Mutating a nanobody against an AIG1-type G domain protein

The starting design is a nanobody that sits against helices and a neighboring loop and strand of an AIG1-type G domain-containing protein from Cyprinoidei fishes. All structures and binding effects described here come from computation, and none has been measured.

Target sequence: MEEDLRIVLLGKTRSGKSSSGNTILGRNVFIVSNYAGPTTRQCLKERTTTGANDISVIDTPGLFHTAMSEKHLKAEIEKSLQMSAPGAHVFLLVIRLGRFTEEEKNTVKWIQENFGEDVKRFTMLLFTGADHLNKPLEEFLQENHELQTLVADYEGRYHAFNNVENNDQAQVNELLEKINNSVVEINKGYYTTEMFKKTQRKTFMIKLLKIIGVLTLTYVLYKKGRFWQKVTYICKQSY

Starting nanobody: QVQLQESGGGLVQAGGSLRLSCAASGNTISSSVMGWYRQAPGKEREFVAAIPWDGSTKYADSVKGRFTISRDNAKNTVYLQMNSLKPEDTAVYYCASLVSNYWGQGTQVTVSS

Modelled complex:
């Protein structure tokens, strides 16, 4: 039985990613780290079977976890994409408000570089921590130029969750409606493991060509240097 | 209360140009991310272009190179210059504030072949 919607959660450790998954599913199935830890090191897939919609949520390891190599992170990302077979309808990029630092910007950049240019059209921003604001979310966003640029980069596809006092199904229904209207119905498809692998192969090939270019230039400069050494030596000996 | 009013729509032949305007009233747009969306019959509303406060512009791939978004903060107005129009550009065009969730009433653009 294929799900109506397959959601992959992306975000840094402590972004509210796992809590948002629990909110979407309406039950506490993902472990929410309170502090010391870590954190999801492995992908988990959970599914709802209540109501009219059949939704799967795949929670991933926190991006840029310092104890995890880039190779291990990519392996877990690939695993999460396999769990979302035949592909992810949407990625929710979870960002905690008040924490949009260089680390969050690097997270956004890393996703685009490693998933490829097409990943944006499958991605919606999910802001958490709005309940800690002393003003409406819209006013907060208007005061934050970097978040405005981010929202523009994702073509206005965003939503906010209050994960603290949440018996409010309305915020989940609003998210699902936005996902359907701005991602699923626009794309009429999904992001596949093969799309990710293709980007990984392209990135590897570009790196290889750059290394070959550097080595070629180094060799040319070396031979140029040896030529002048020979000229200098001959001049000294000629006489 | 913010109100957005689009104008400049109409009928144009393929290859032609139109300039849409979006006048805001009730509040300034100078610190807002403004944008244009469009909705063709039977389709979902889709993104066209956005302009954050710093003037950096974003475009949907289908319009990149043909459309230009700009703003005049003194007039509290956003523009969409549409060049090299194609029949598939036919839609109702909406002006919006991306972070404040304000929408205009829309203006019809029809491109005949």
């Amino acid at each position: 039985m294929e799900e109506d919607l397959r959601i992959v959660l992306l975000g840094k450790t402590r972004s509210g990613k796992s809590s948002s998954g629990n909110t979407i599913l309406g039950r506490n199935v993902f472990i929410v780290s309170n502090y010391a830890g870590p954190t999801t090191r492995q992908c988990l897939k959970e599914r709802t079977t209540t109501g009219a919609n059949d939704i799967s949520v795949i929670d991933t390891p926190g991006l840029f976890h310092t104890a995890m190599s880039e190779k291990h992170l990519k392996a877990e990302i690939e695993k999460s994409l396999q769990m979302s077979a035949p592909g992810a309808h949407v990625f929710l990029l979870v960002i905690r408000l008040g924490r949009f630092t260089e680390e969050e910007k690097n997270t956004v950049k890393w996703i685009q570089e490693n998933f490829g240019e097409d990943v944006k059209r499958f991605t919606m921003l999910l802001f958490t921590g709005a309940d800690h604001l002393n003003k409406p979310l819209e006013e907060f966003l208007q005061e934050n130029h970097e978040l405005q640029t981010l929202v523009a980069d994702y073509e206005g596809r965003y939503h906010a969750f209050n994960n603290v006092e949440n018996n409010d199904q309305a915020q989940v229904n609003e998210l699902l409606e936005k996902i359907n209207n701005s991602v699923v119905e626009i794309n009429k498809g999904y992001y596949t493991t093969e799309m990710f692998k293709k980007t990984q192969r392209k990135t590897f090939m570009i790196k290889l060509l750059k290394i070959i270019g550097v080595l070629t230039l180094t060799y040319v400069l070396y031979k140029k240097g040896r030529f002048w050494q020979k000229v200098t030596y001959i001049c000294k000996q000629s006489y | 209360q913010v109100q957005l009013q689009e104008s400049g729509g109409g009928l144009v032949q393929a290859g032609g140009s139109l300039r849409l305007s979006c006048a805001a009233s009730g509040n300034t747009i100078s610190s807002s991310v403004m944008g244009w969306y469009r909705q063709a019959p039977g389709k979902e509303r889709e993104f066209v272009a956005a302009i954050p406060w710093d003037g950096s512009t974003k475009y949907a791939d289908s319009v990149k190179g043909r459309f230009t978004i700009s703003r005049d903060n003194a007039k509290n107005t956003v523009y969409l210059q549409m060049n090299s129009l194609k029949p598939e550009d036919t839609a109702v065009y909406y002006c919006a504030s991306l972070v404040s969730n304000y929408w205009g009433q829309g203006t019809q653009v029809t491109v005949s072949s």

Residues are numbered sequentially along each chain, without an antibody numbering scheme. The binder's CDR1 loop meets target Gln142 and Gln148, CDR2 covers His145, Ala152 and Asp153, and CDR3 reaches Leu141, Gln142, Val151, Gly156 and Tyr158. Its framework touches target Glu155 and Glu185. Every mutation is made in the binder and judged against the parent sequence, the best design so far.

What happens when Val33 in CDR1 is changed to Leu?

Result: The mutation is predicted to boost binding and enters the parent sequence. Val33 rested against target Gln148, whereas leucine also reaches Val151 and Ala152 and forms a backbone hydrogen bond to Gln148. The longer side chain may cover this nonpolar patch better, although binder Val99 loses touch with Val151.

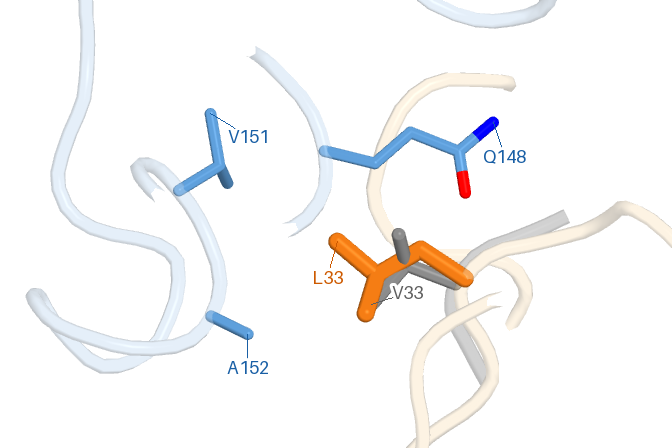
Val33 to Leu beside Gln148, Val151 and Ala152, with the old side chain gray, the new one orange and target residues blue. Only one of the repeated predictions is pictured each time, with dashes for its possible hydrogen bonds; the description keeps to bonds found in a majority of the models.

How does Ala50 to Tyr in CDR2 fare?

Result: It ranks far worse and is dropped. Ala50 only grazes target Ala152, and with tyrosine the complex cannot be modelled reliably. There may be too little room for a ring.

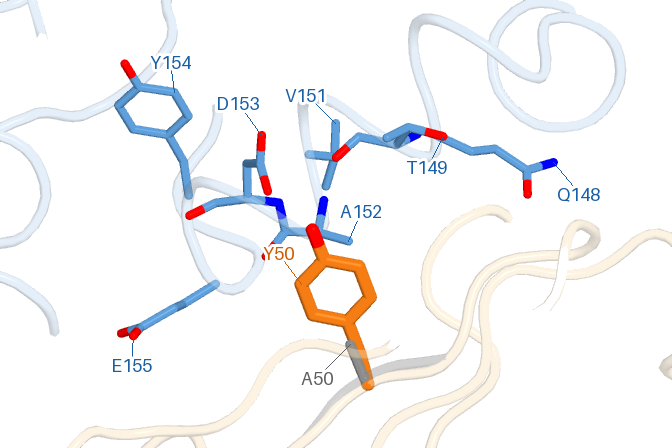
Ala50 to Tyr, overlaid on the parent's pose near target Ala152 and Asp153.

What is the effect of Leu33 to Ser in CDR1?

Result: Predicted binding is about the same, so leucine stays. Serine gives up target Val151 and Ala152 but adds a hydrogen bond to Gln148, while binder Pro52 and Leu98 pick up Ala152. These gains may offset the lost nonpolar contact.

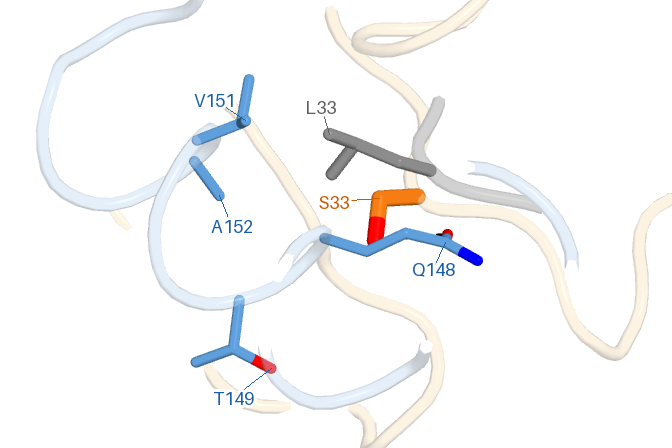
Leu33 to Ser near target Gln148, Val151 and Ala152.

What does Ser31 to Val do in CDR1?

Result: Expected affinity is essentially unchanged, and Ser31 is retained. Both residues bond to target Gln148 through the backbone, which probably explains why the side chain matters little.

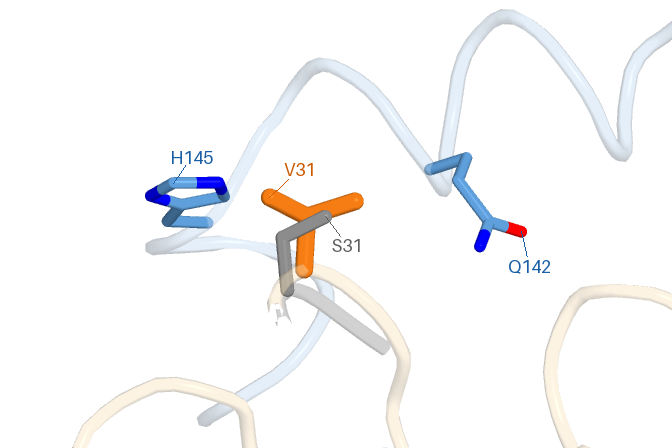
Ser31 to Val with target Gln142 and His145.

What follows from Ser32 to Gly, next along the loop?

Result: The design ranks level with the parent sequence and is not adopted. Serine's hydrogen bond to target Gln142 disappears, and glycine only brushes Gln142 and Gln148. That bond apparently contributes little.

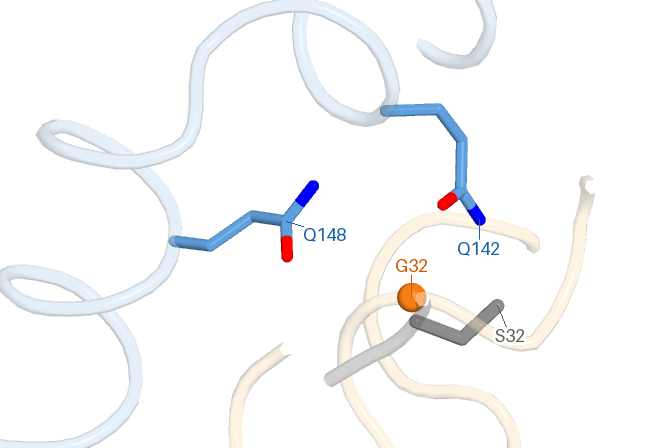
Ser32 to Gly near target Gln142 and Gln148.

What happens when Ser31 to Gly, Ser32 to Asp and Leu33 to Phe in CDR1 join Ala50 to Ile in CDR2?

Result: The combination is predicted to destabilize the complex severely and is discarded. The parent's CDR1 engages target Gln142, Gln148, Val151 and Ala152, but this design has no trustworthy placement. Crowding at positions 33 and 50 is plausible, though no single mutation can be blamed.

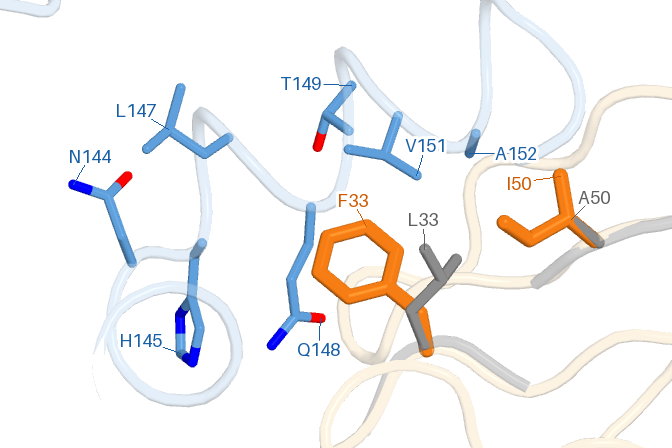
Leu33 to Phe and Ala50 to Ile, overlaid on the parent's pose near target Gln148, Val151 and Ala152.

How does Ser32 to Trp in CDR1 fare?

Result: It is expected to enhance affinity greatly and joins the parent sequence. Tryptophan lies against target Gln142 in place of serine's hydrogen bond. Binder Ser97 now bonds to that glutamine, and Val99 regains Val151. The broad ring probably buries surface that serine and glycine leave exposed.

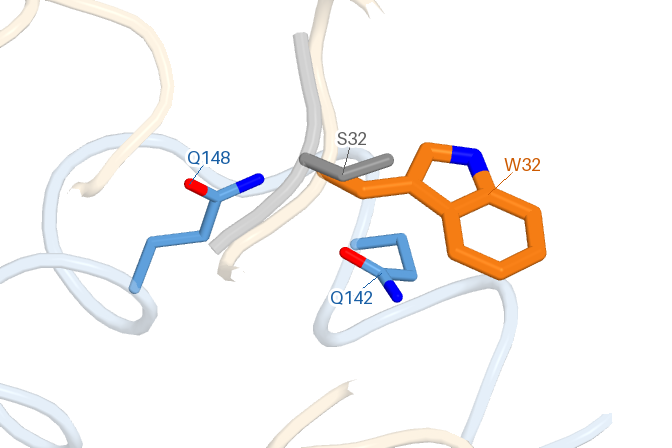
Ser32 to Trp beside target Gln142 and Gln148.

What is the effect of Trp53 to Ser in CDR2?

Result: Predicted binding hardly moves, and the parent sequence stands. Tryptophan leaned on target His145 and Gln148, while serine hydrogen bonds to both and keeps the backbone bond to Gln148. These polar helix residues seem to accept either kind of partner.

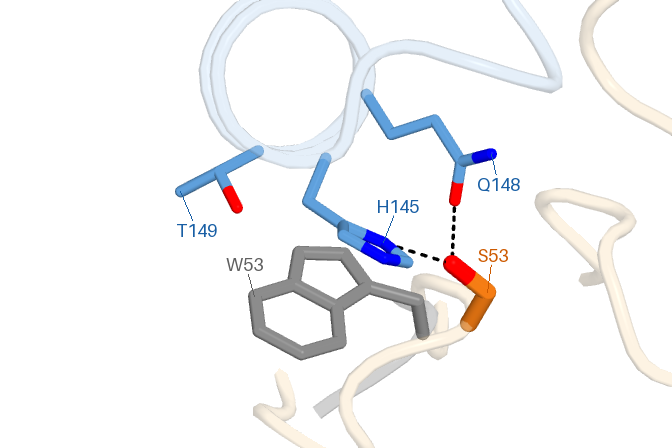
Trp53 to Ser near target His145, Gln148 and Thr149.

What if Trp53 to Ser accompanies Leu98 to Ile, Val99 to Leu and Ser100 to Asn in CDR3?

Result: The set is predicted to stabilize the complex, and all four mutations are carried forward. Ser53 bonds to target Gln148. Position 98 leaves Gly156 and takes over the backbone bond to Tyr158 from position 99. There, leucine keeps valine's contacts with Leu141, Gln142 and Val151 and also presses against Tyr158. Asn100 preserves serine's bond to Gln142 and fits more closely against it. Since Ser53 alone was neutral, the CDR3 changes probably contribute, but their shares cannot be separated.

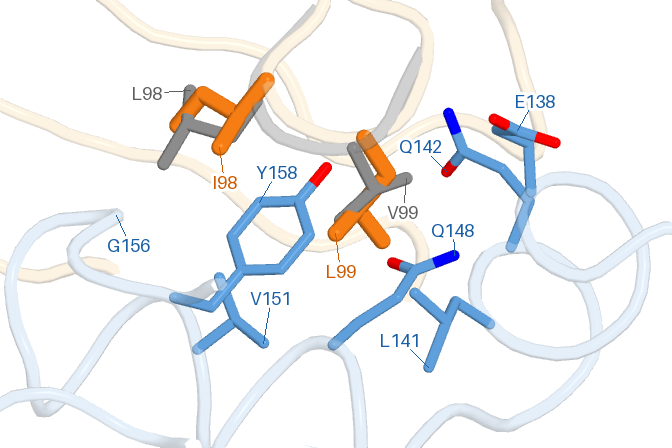
Val99 to Leu and Leu98 to Ile among target Leu141, Val151, Gly156 and Tyr158.

What does Ile98 to Arg do in CDR3?

Result: Binding is predicted to diminish sharply, so isoleucine remains. Arginine touches target Gly156 and bonds to its backbone, but the backbone bond to Tyr158 is lost. A long, charged side chain may disturb how CDR3 lies against the target strand.

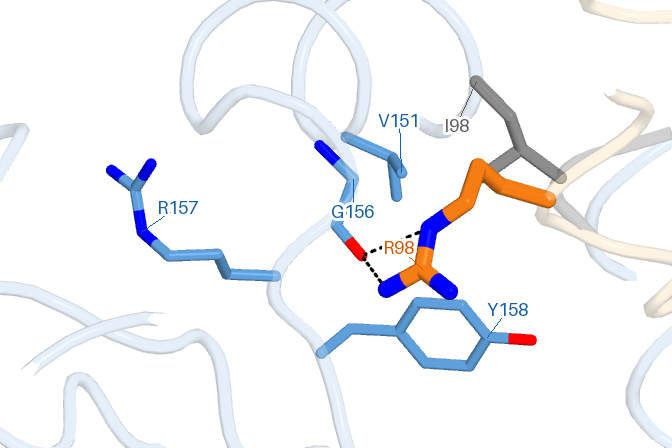
Ile98 to Arg near target Gly156, Arg157 and Tyr158.

How do Ala50 to Leu and Lys58 to Arg in CDR2 fare alongside Leu99 to Lys and Asn100 to Gln in CDR3?

Result: This design ranks much worse and is set aside. No dependable pose emerges, so the fate of Lys58's salt bridge to target Asp153 is unknown. A charge in Leu99's largely nonpolar pocket could be costly, as could extra bulk against target Ala152, but neither is tested alone here.

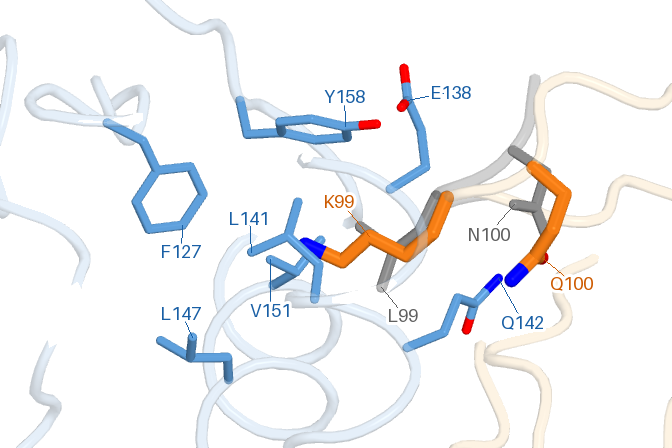
Leu99 to Lys and Asn100 to Gln, overlaid on the parent's pose near target Leu141, Gln142 and Tyr158.

What comes of Ser31 to Met and Leu33 to Met in CDR1, with Leu99 to Glu and Asn100 to Thr in CDR3?

Result: Together they are expected to reduce affinity drastically, and none is kept. Again the binder cannot be placed with confidence. Glutamate would bring a charge to where leucine meets target Leu141, Val151 and Tyr158, a possible cause, though the other mutations may share responsibility.

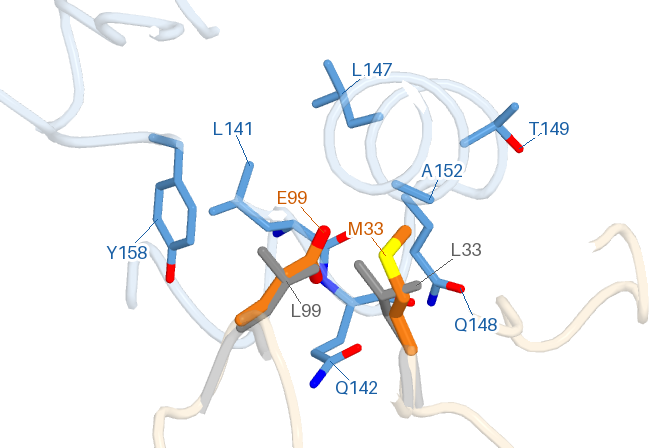
Leu99 to Glu and Leu33 to Met, overlaid on the parent's pose near target Leu141, Gln148 and Tyr158.

What happens with Ser31 to Gly, Pro52 to Leu, Ser53 to His and Leu99 to Tyr, spread across the CDRs?

Result: The design ranks worse, leaving the parent sequence in place. Gly31 keeps the backbone bond to target Gln148, Leu52 extends to Thr149 and Ala152, and His53 trades a hydrogen bond for close contact with His145 and Gln148. Tyr99 retains leucine's partners and adds bonds to the backbone of Leu147 and Gln148. Although binder Ala50 loses Ala152, the contacts do not clearly explain the decline.

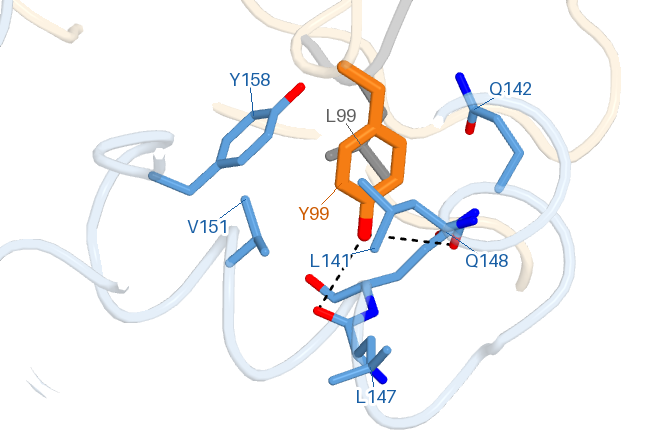
Leu99 to Tyr among target Leu141, Leu147, Gln148, Val151 and Tyr158.

What is the effect of Asn100 to Asp in CDR3?

Result: No appreciable change in affinity is predicted, and asparagine stays. Both residues nestle against target Gln142 and hydrogen bond to it, suggesting that a negative charge is tolerated here.

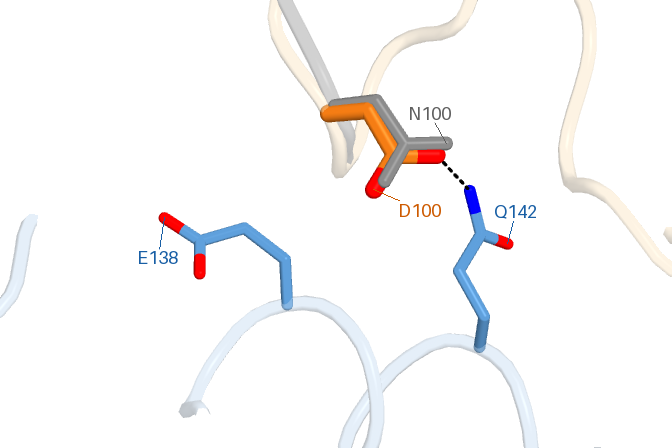
Asn100 to Asp near target Glu138 and Gln142.

The best design overall carries Ser32 to Trp, Val33 to Leu, Trp53 to Ser, Leu98 to Ile, Val99 to Leu and Ser100 to Asn. It ranks far better than the start, and its interface is modelled with confidence.

Final nanobody: QVQLQESGGGLVQAGGSLRLSCAASGNTISSWLMGWYRQAPGKEREFVAAIPSDGSTKYADSVKGRFTISRDNAKNTVYLQMNSLKPEDTAVYYCASILNNYWGQGTQVTVSS

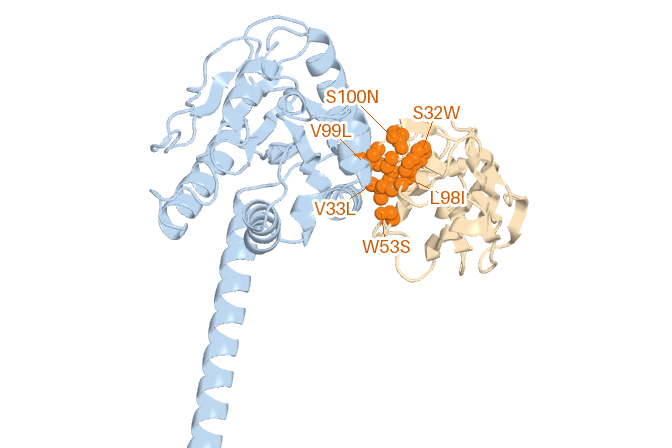
The final complex, with the target pale blue, the binder pale orange and side chains that differ from the start as orange spheres.

Against this target, the predictions favor surrounding Gln142 with a broad aromatic side chain at binder position 32 and hydrogen-bonding residues at 97 and 100. Target Gln148 takes backbone bonds from positions 31 and 53, where side chains can vary, and contacts position 33, where leucine or serine serves. The best design places an aliphatic residue at 99 among target Leu141, Val151 and Tyr158, with Ile98 bonding to Tyr158 through the backbone. It also retains Lys58 against target Asp153, and Tyr37 and Phe47 against Glu155. The predictions argue against tyrosine at 50 and arginine at 98. Other bulky residues at 50 and charges at 99 also look unfavorable, though that evidence comes only from combined mutations.